# Fitting an antibody Fv to a glycosyltransferase 2-like domain

The target is a bacterial glycosyltransferase 2-like domain-containing protein, of which this sequence may represent only one domain.

Target: MWLRDTQLDQGKPEMRVSIVTISYNQARFLEQAIRSVINQDYPDIEYIVVDPGSTDGSRGIIEKYQNRIDKIIFDPDEGPADGLNKGFAHATGDIFGFINADIIYYLER

The binder is an antibody Fv, with heavy and light variable domains.

Starting design: VH: QVQLQQPGTDLVKPGASVKLSCKASGYTITDYPMHWVKQRPGQGLEWIGNINPFAGLINQNEKFKNKATLTVDKSSSTAYMHLSSLTSEDSAVYYCAIIRTKLDYWGQGTTLTVSS VL: DIVMTQSQKFMSTSVGDRVSVTCKASQNDVLYFAWYQQKPGQSPKALIYSFTNRHSGVPDRFTGSGSGTDFTLTISDVQSEDLTEYFCEQESEGTITFGGGTKLEIK

Folding the sequences together gives this model.
């Protein structure tokens, strides 16, 4: 997990890390992705989940964890990049990242 | 710094309704879900539910589904819990709280007394 | 919903002792777990988050441990200010439940 290996905690307590997870009909990977974020030991994570209209049980998974998700976006989107942009548009953190087991490489620079 | 301000007391009659308030400051109220917790004298804590004002989602303990209604007024940065059909069993301290992994902020609680 | 049971409502101890407060879940699917302290007339205050992690400012004499259905808060070298009430808290299936509480008293 990249948060565990980052230099973000060195000398800067209370830096907020914003994490975006996007999902569209990826229920079998979504729970693993959510659990990997909520089980982090970093103290100040803002967690944002974007689901533009899943029909495969993903909404039930999001509801199962909604006490640990700060922002949930259900707006339709135009693909994975748009989903990430919508998530990060609402991020308030000092550092941004994402954890999506099935689409992590879509956000390459 | 985050602060959650609640009135200290409220006295109401059985059968009436009450709207308890929780004024948030030191952060943007849409950043975190707002939780409500009940504590009767000599008893433990009971989670009522939360409202996520960003998504407009409410997640509620089934026990309170027909008792409590959770809302947020974003313009005044105030969360509300409406309690209906009050009985003596509703006499308790009611807390609003941000309950997150590291962030743990609680109001001081409103003591509600339901008395004829 | 998962029921959290703190089997001892009261526990007697002395300053300097080691005491363990226990909490048992009715089911093995606890997704998040925490310990809270509550002093008389005050709001609850989180001690342990994410099962074992101390909140900022919590003395290292407080240790969270356990897994599955059995969770323990251990206080080594009990101080007089520790003689108050402790609650466990779990989250699962979108629901939060608290244990019934354990009061630590002077022996």
């Amino acid at each position: 997990m990249w948060l565990r290996d980052t230099q973000l905690d060195q000398g800067k307590p209370e830096m907020r890390v914003s994490i975006v997870t996007i999902s569209y009909n990826q229920a079998r990977f979504l729970e693993q992705a959510i659990r990997s974020v909520i089980n982090q030991d970093y103290p100040d994570i803002e967690y944002i989940v974007v689901d533009p209209g899943s029909t495969d049980g993903s909404r039930g998974i999001i509801e199962k964890y909604q006490n640990r998700i700060d922002k949930i976006i259900f707006d339709p989107d135009e693909g994975p990049a748009d989903g990430l942009n919508k998530g990060f548009a609402h991020a308030t953190g000092d550092i941004f990242g994402f954890i999506n087991a099935d689409i992590i490489y879509y956000l390459e620079r | 710094q985050v602060q959650l301000q609640q009135p200290g007391t409220d006295l109401v009659k059985p059968g009436a309704s009450v709207k308890l308030s929780c004024k948030a400051s030191g952060y943007t109220i849409t950043d975190y879900p707002m939780h409500w917790v009940k504590q009767r004298p000599g008893q433990g804590l009971e989670w009522i539910g939360n409202i996520n004002p960003f998504a407009g989602l409410i997640n509620q303990n089934e026990k309170f589904k027909n008792k409590a209604t959770l809302t947020v007024d974003k313009s005044s940065s105030t969360a509300y819990m409406h309690l209906s059909s009050l009985t003596s069993e509703d006499s308790a301290v009611y807390y609003c709280a941000i309950i997150r992994t590291k962030l743990d902020y609680w109001g001081q609680g409103t003591t509600l007394t339901v008395s004829s | 919903d998962i029921v959290m049971t703190q089997s001892q409502k009261f526990m007697s101890t002395s300053v300097g002792d080691r005491v363990s407060v226990t909490c048992k879940a009715s089911q093995n699917d606890v997704l998040y777990f925490a310990w809270y302290q509550q002093k008389p007339g005050q709001s609850p205050k989180a001690l342990i988050y994410s099962f074992t992690n101390r909140h900022s400012g919590v003395p290292d004499r407080f240790t969270g441990s356990g897994s599955g259905t059995d969770f323990t808060l251990t206080i080594s070298d009990v101080q007089s200010e520790d003689l108050t009430e402790y609650f466990c808290e779990q989250e699962s299936e979108g629901t939060i439940t608290f244990g019934g509480g354990t009061k630590l008293e002077i022996k």

The site centres on the loop from Q66 to D70, between a helix bearing K64 and Y65 and a strand running through K71, I72 and I73. Nearby lie the helical I38 and the loop from D41 to D44.

Antibody residues carry the prefix H: (heavy) or L: (light) and are numbered sequentially along each chain; target residues have no prefix. Each candidate is made from, and compared with, the working design, the best so far. All structures and outcomes here are computed predictions, not laboratory measurements.

## 1. L:E91→D

L:E91, in CDR-L3, lies against R68 and forms a salt bridge with it. With aspartate in its place the modelled interface improves, and the substitution is kept. L:D91 retains the salt bridge while also touching and hydrogen-bonding to N67, although L:E93 loses its packing against K64. The shorter acid probably holds its carboxylate where it can serve both N67 and R68.

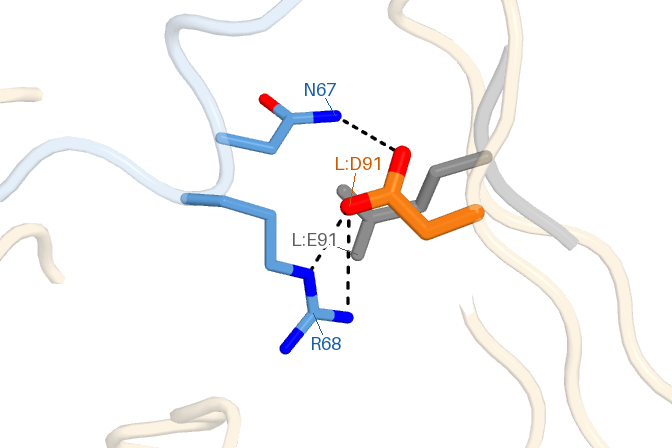
L:E91→D beside N67 and R68, with the old side chain in gray, the new one in orange and target residues in blue. In every panel, a dashed line is a polar contact in that particular model; only those that persist from model to model count as bonds in the text.

## 2. H:N50→Y

H:N50, in CDR-H2, hydrogen-bonds to N67. Tyrosine makes the modelled interaction weaker and is dropped. It rests against Q66 and N67 and hydrogen-bonds to their backbone, but H:R100 loses a salt bridge with D44. The bulky ring may buy its local contacts at the cost of the fit elsewhere.

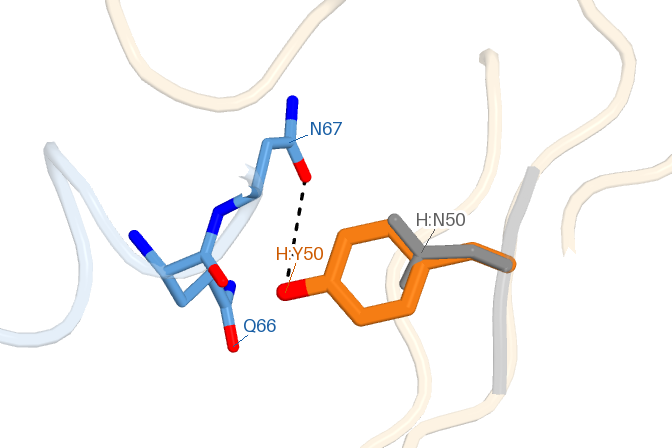
H:N50→Y with Q66 and N67.

## 3. H:L57→I and H:R100→I

H:L57, in CDR-H2, only grazes Q66 and I72. H:R100, in CDR-H3, forms salt bridges with D44 and D70 and a hydrogen bond to the I45 backbone. By the model, the doubly substituted candidate is less likely to bind, and it is set aside. H:I57 meets I72, while H:I100 lies along R68, I69 and D70. Removing a positive charge from between acidic residues is the likelier cost, but neither substitution is tested alone.

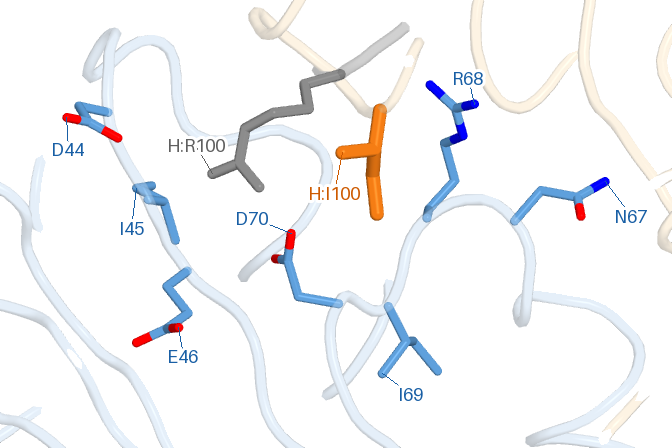
H:R100→I among D44, I45, E46 and N67 through D70.

## 4. H:P33→R

H:P33, in CDR-H1, makes only glancing contact with I69 and D70. Here the modelled interaction gets stronger, and arginine enters the working design. H:R33 extends along Q66 and N67 and hydrogen-bonds to the backbone of Q66 and I69. Elsewhere, H:K102 gains a salt bridge with E14 and L:E89 loses one with R68. Arginine's reach and hydrogen-bond donors plausibly suit the loop's backbone carbonyls, to which proline can donate nothing.

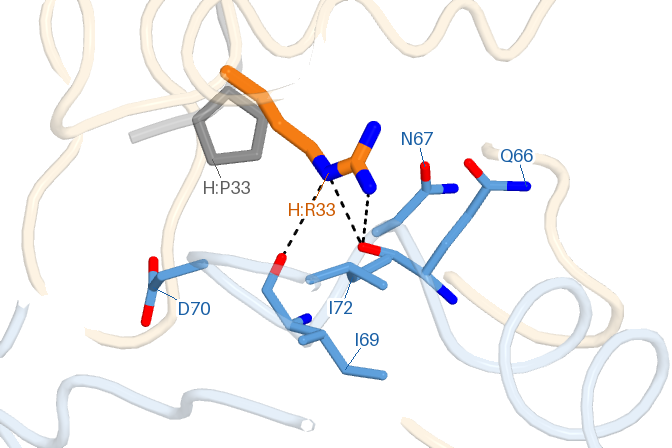
H:P33→R with Q66, N67, I69, D70 and I72.

## 5. L:E93→G

L:E93, in CDR-L3, sits against K64 in the working design. Removing its side chain yields a candidate more likely to bind, by the model, so glycine is carried forward. L:G93 makes backbone-to-backbone hydrogen bonds with Q66 and N67. Heavy-chain contacts shift as well: H:T101 gains a bond to the P43 backbone, while H:R33 loses its bond to I69 and H:R100 its salt bridge with D44. Glycine's small size and flexibility probably let the main chains approach each other.

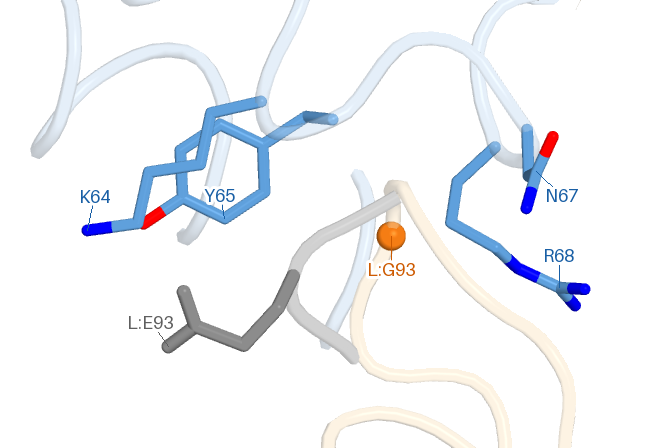
L:E93→G with K64, Y65, N67 and R68, the old binder laid onto the new pose.

## 6. H:Y32→W and H:I99→L

H:Y32, in CDR-H1, hydrogen-bonds to R16, whereas H:I99, in CDR-H3, has no consistent contact with the target. The modelled interface improves, and both substitutions join the working design.

The new residues make little contact: H:W32 brushes R16 and D70, and H:L99 brushes R68. Their neighbours, however, recover the H:R33 bond to I69 and the H:R100 salt bridge with D44, while H:T101 gives up its bond to P43. The benefit may come from repositioning the heavy-chain loops, and it cannot be assigned to either substitution.

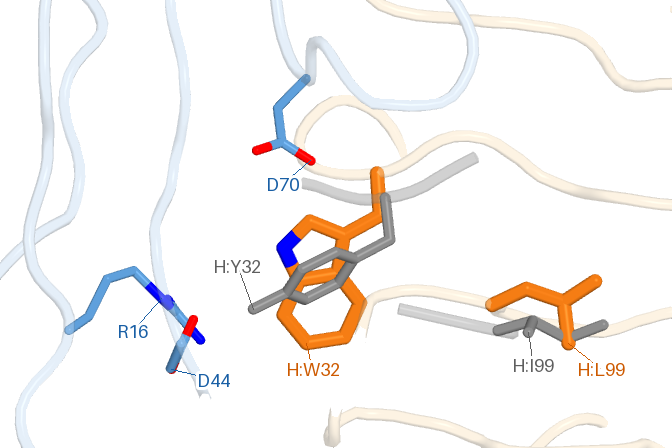
H:Y32→W and H:I99→L with R16, D44 and D70.

## 7. L:Y32→L

The ring of L:Y32, in CDR-L1, lies against R68. Leucine leaves the modelled interaction much weaker and is not kept. L:L32 still touches R68 and adds I38, but H:D31 trades its salt bridge with K71 for one with R16, and H:F54 loses I73. These distant changes suggest that the loss involves the seating of the whole Fv.

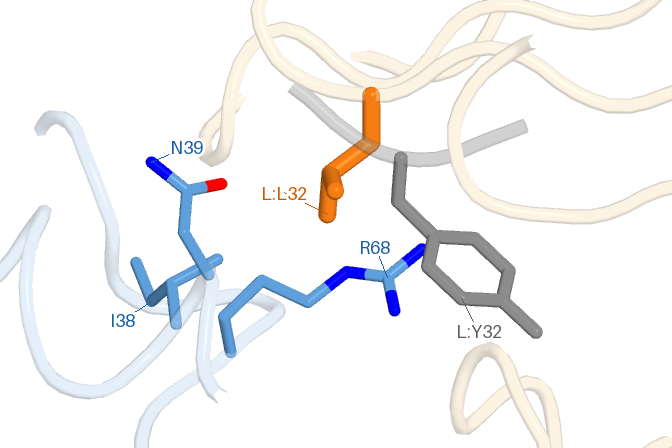
L:Y32→L with I38, N39 and R68.

## 8. H:K102→A and L:Y32→L

The same leucine substitution, at the tyrosine facing R68, is now paired with alanine at H:K102, a CDR-H3 residue that touches P43 and forms a salt bridge with E14. By the model, this candidate is about as likely to bind as the working design, which stays in place.

H:A102 has no lasting target contact, L:L32 touches R68, and H:L99 now lies against N67 and R68. Since leucine alone fares badly, alanine evidently compensates in this setting, perhaps by letting CDR-H3 settle differently.

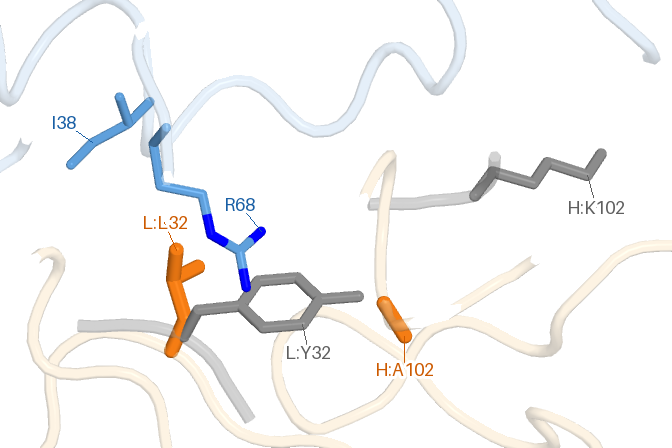
H:K102→A and L:Y32→L with I38 and R68, the old binder laid onto the new pose.

## 9. L:Y49→I

L:Y49 is a framework residue that rests against P43. The modelled interface deteriorates with isoleucine, so tyrosine stays. L:I49 makes no regular contact with the target, and H:L103 loses D44, although H:L57 picks up F74. Aromatic rings pair well with proline, and the shorter, branched side chain apparently cannot reach it.

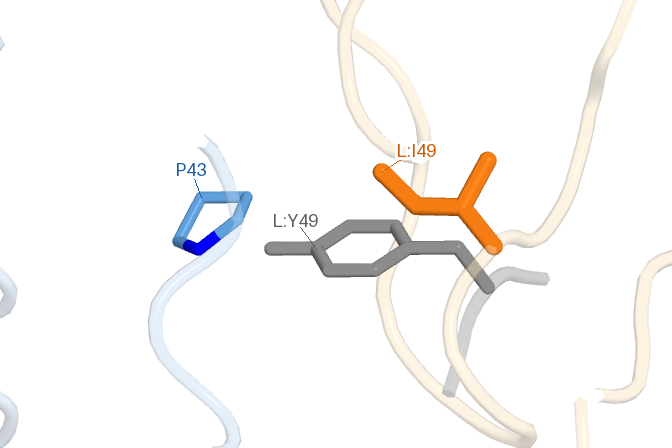
L:Y49→I with P43.

## 10. L:D91→N

L:D91 touches N67 and R68, hydrogen-bonding to the first and forming a salt bridge with the second. Its neutral counterpart is far less likely to bind, by the model, and is discarded. L:N91 still touches R68 and bonds to the N67 backbone, but the salt bridge is gone, as is the H:T101 hydrogen bond to R68. Because the two side chains are nearly the same size, the result points to the importance of the charge.

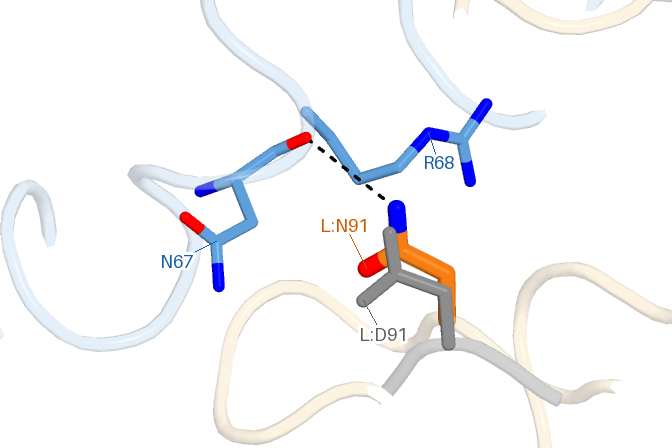
L:D91→N with N67 and R68.

## 11. H:W32→Y and L:G93→S

H:W32 lightly contacts R16 and D70, while L:G93 bonds through its backbone to Q66 and N67. Together the substitutions make the modelled interaction much weaker, and neither is adopted. H:Y32 regains its hydrogen bond to R16, but L:S93 merely skims K64 and lacks glycine's backbone bonds. That loss is a plausible cause, though this candidate cannot separate the two effects.

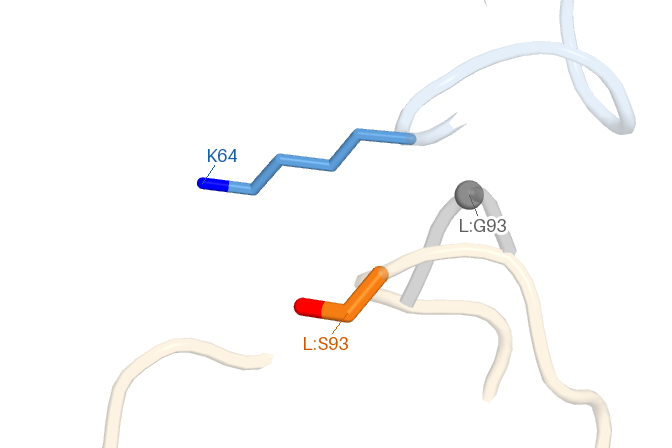
L:G93→S with K64, the old binder laid onto the new pose.

## 12. L:G93→S

Serine alone now replaces the glycine whose backbone pairs with Q66 and N67. The modelled interface deteriorates sharply, and glycine is retained. Again the backbone bonds disappear and serine only skims K64. L:G94 gains a bond to N67, but L:D91 loses its packing against R68. Serine is thus enough to cause a large loss, probably because even a small side chain disturbs the close approach of the loops.

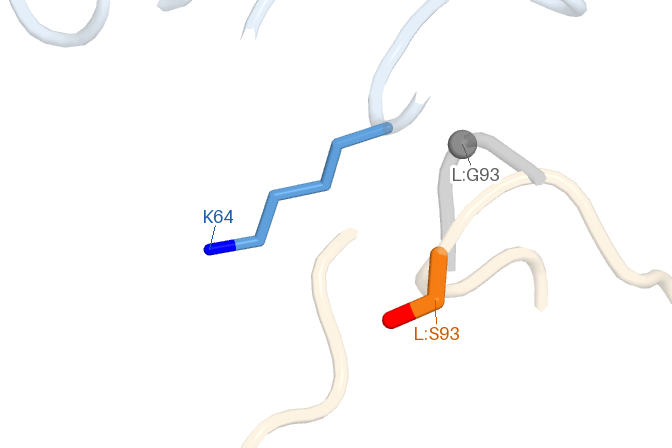
L:G93→S as a single substitution near K64, the old binder laid onto the new pose.

## 13. L:L31→Y

L:L31, in CDR-L1, nestles against I38 and Y65. With tyrosine, the model sees a candidate much less likely to bind, and the working design is unchanged. L:Y31 keeps these contacts and adds K64, including a hydrogen bond to its backbone. Meanwhile H:T101 loses P43 and R68, and H:K102 loses E14. The larger ring may tilt the Fv enough to unsettle CDR-H3.

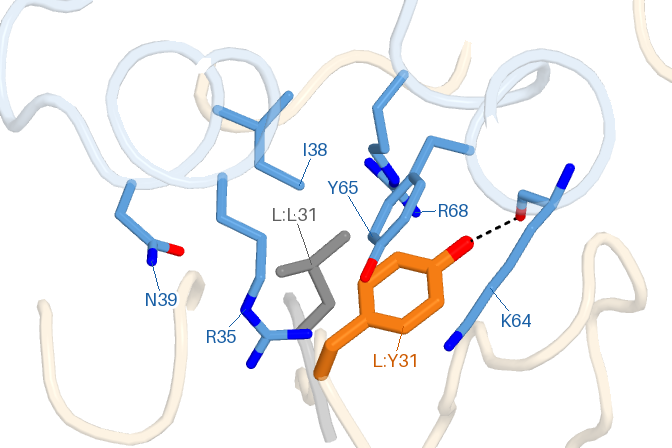
L:L31→Y among R35, I38, N39, K64, Y65 and R68.

## 14. L:I96→S

L:I96, in CDR-L3, has only marginal contact with N67. Serine greatly weakens the modelled interaction and is rejected. It touches N67 just as lightly, so direct contacts do not explain the result. H:R33 loses its bond to I69 and H:L103 loses D44, hinting that isoleucine supports the neighbouring loops.

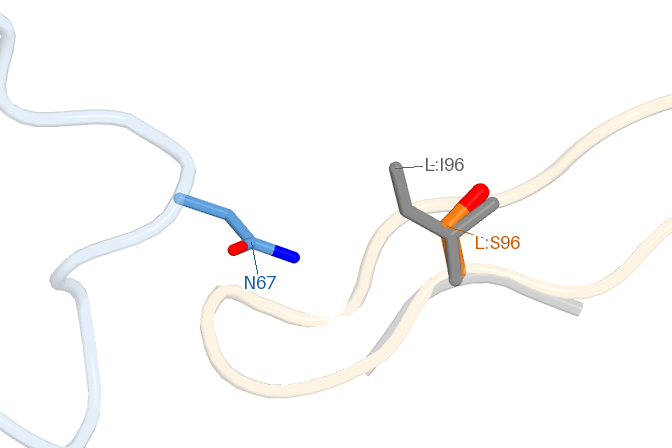
L:I96→S with N67.

## 15. L:G93→A and L:I96→L

Both substitutions fall in CDR-L3, where L:G93 pairs with the backbone of Q66 and N67 and L:I96 grazes N67. The modelled interface deteriorates markedly, and the pair is dropped. L:L96 meets N67 more fully, but L:A93 loses the backbone bonds and only brushes K64. H:K102 also shifts from E14 toward D41 and Y42. The resemblance to serine at position 93 casts suspicion on alanine, although leucine may contribute.

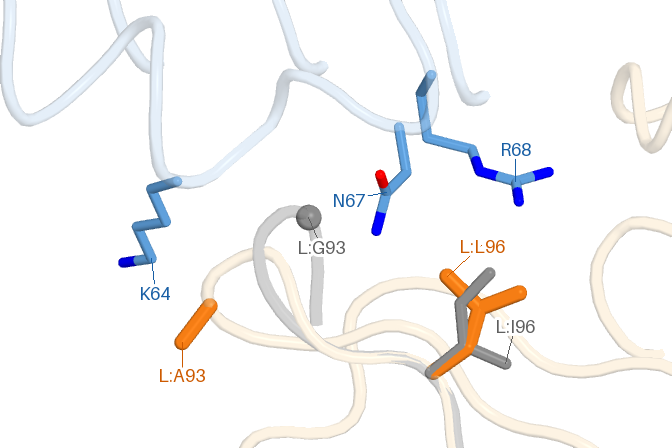
L:G93→A and L:I96→L with K64, N67 and R68, the old binder laid onto the new pose.

## 16. H:D31→Y and H:F54→I

H:D31, in CDR-H1, forms a salt bridge with K71 but sits near the like charge of E46. H:F54, in CDR-H2, covers K71, I73 and the target histidine H90. This candidate is far less likely to bind, by the model, and goes no further. H:Y31 touches T92, while H:I54 keeps K71 and H90 but misses I73. The lost salt bridge, the smaller nonpolar surface, or both may outweigh any relief from repulsion.

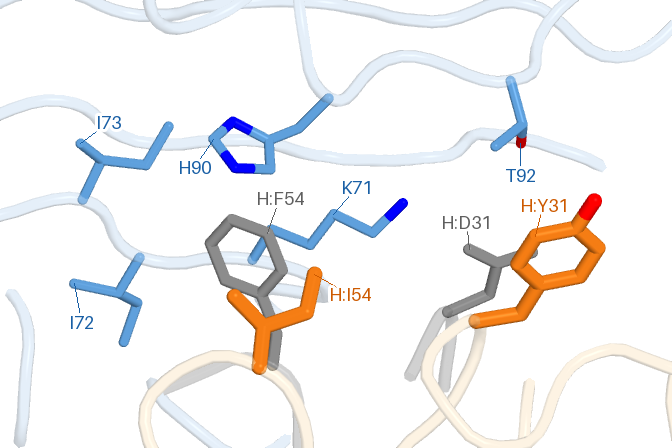
H:D31→Y and H:F54→I with K71, I72, I73, H90 and T92.

## 17. L:Y49→N and L:D91→Y

L:Y49 lies against P43, and L:D91 engages N67 and the charge of R68. The modelled interaction becomes far weaker, so both residues stay as they are. The candidate's placement on the target is too uncertain for new contacts to be described. Earlier losses at each position suggest that removing the ring and the charge could both matter.

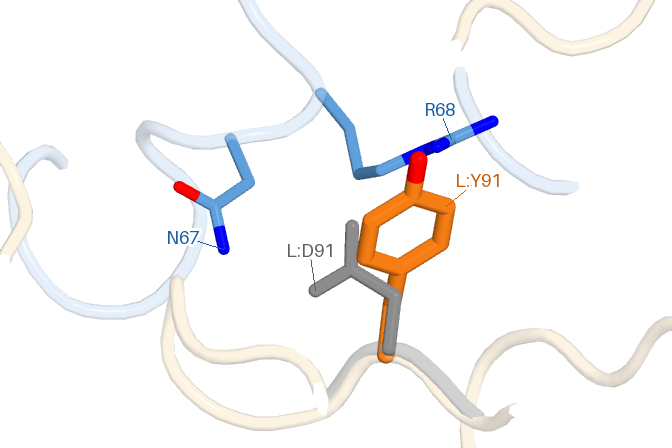
L:D91→Y with N67 and R68, the variant laid onto the earlier design's pose.

## 18. H:L103→I

H:L103, in CDR-H3, rests against D44. Isoleucine leaves the modelled interface essentially unchanged, and the working design keeps leucine. H:I103 makes the same contact, suggesting that this position tolerates either branching pattern.

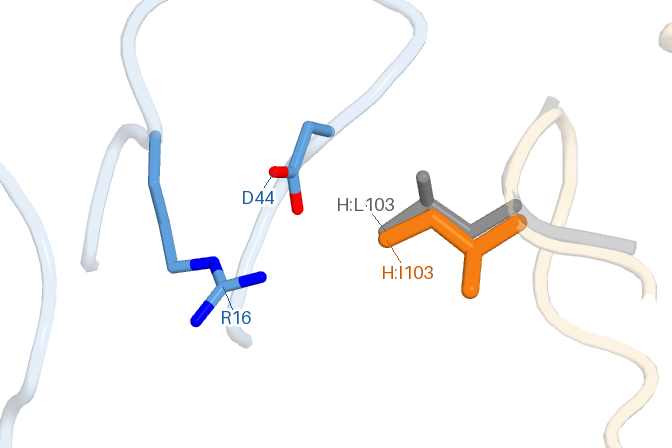
H:L103→I with R16 and D44.

## The resulting design

The best design overall is candidate 6, which carries H:Y32→W, H:P33→R, H:I99→L, L:E91→D and L:E93→G. By the model it is far more likely to bind than the starting design, and its interface is predicted with confidence.

Final design: VH: QVQLQQPGTDLVKPGASVKLSCKASGYTITDWRMHWVKQRPGQGLEWIGNINPFAGLINQNEKFKNKATLTVDKSSSTAYMHLSSLTSEDSAVYYCAILRTKLDYWGQGTTLTVSS VL: DIVMTQSQKFMSTSVGDRVSVTCKASQNDVLYFAWYQQKPGQSPKALIYSFTNRHSGVPDRFTGSGSGTDFTLTISDVQSEDLTEYFCEQDSGGTITFGGGTKLEIK

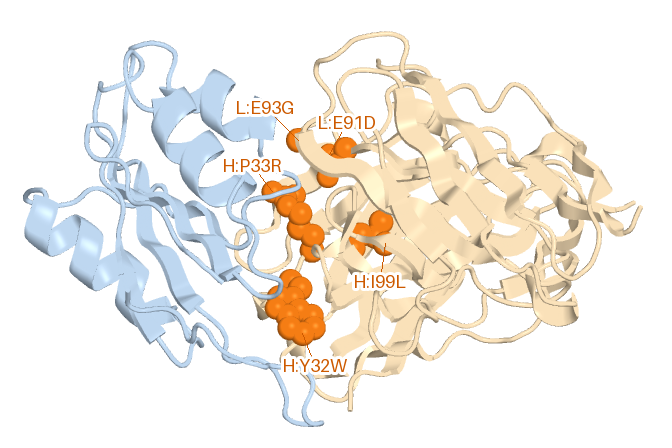
The final complex, with the target in pale blue, the binder in pale orange and side chains that differ from the start as orange spheres.

## What the target wants from a binder

The predictions favor a close, polar fit to the Q66–D70 loop. That means a short acid at L:91 for N67 and R68, glycine at L:93 for backbone pairing, arginine at H:33 to reach the loop's carbonyls, and a compact asparagine at H:50.

Around this centre, they favor tyrosine at L:49 against P43 and leucine at L:31 against I38 and Y65. Tyrosine at L:32 suits R68, though leucine is tolerated alongside H:K102→A. Isoleucine at L:96 and the pair H:W32 and H:L99 appear to help indirectly. H:R100 between D44 and D70, H:D31 at K71 and H:F54 over I73 also seem worth keeping, although each is changed only in combination.

The predictions argue against neutralizing L:91, adding a side chain at L:93, shrinking L:96 to serine, or putting tyrosine at H:50 or L:31. On this surface, extra local contacts can come with a poorer modelled fit across the rest of the interface.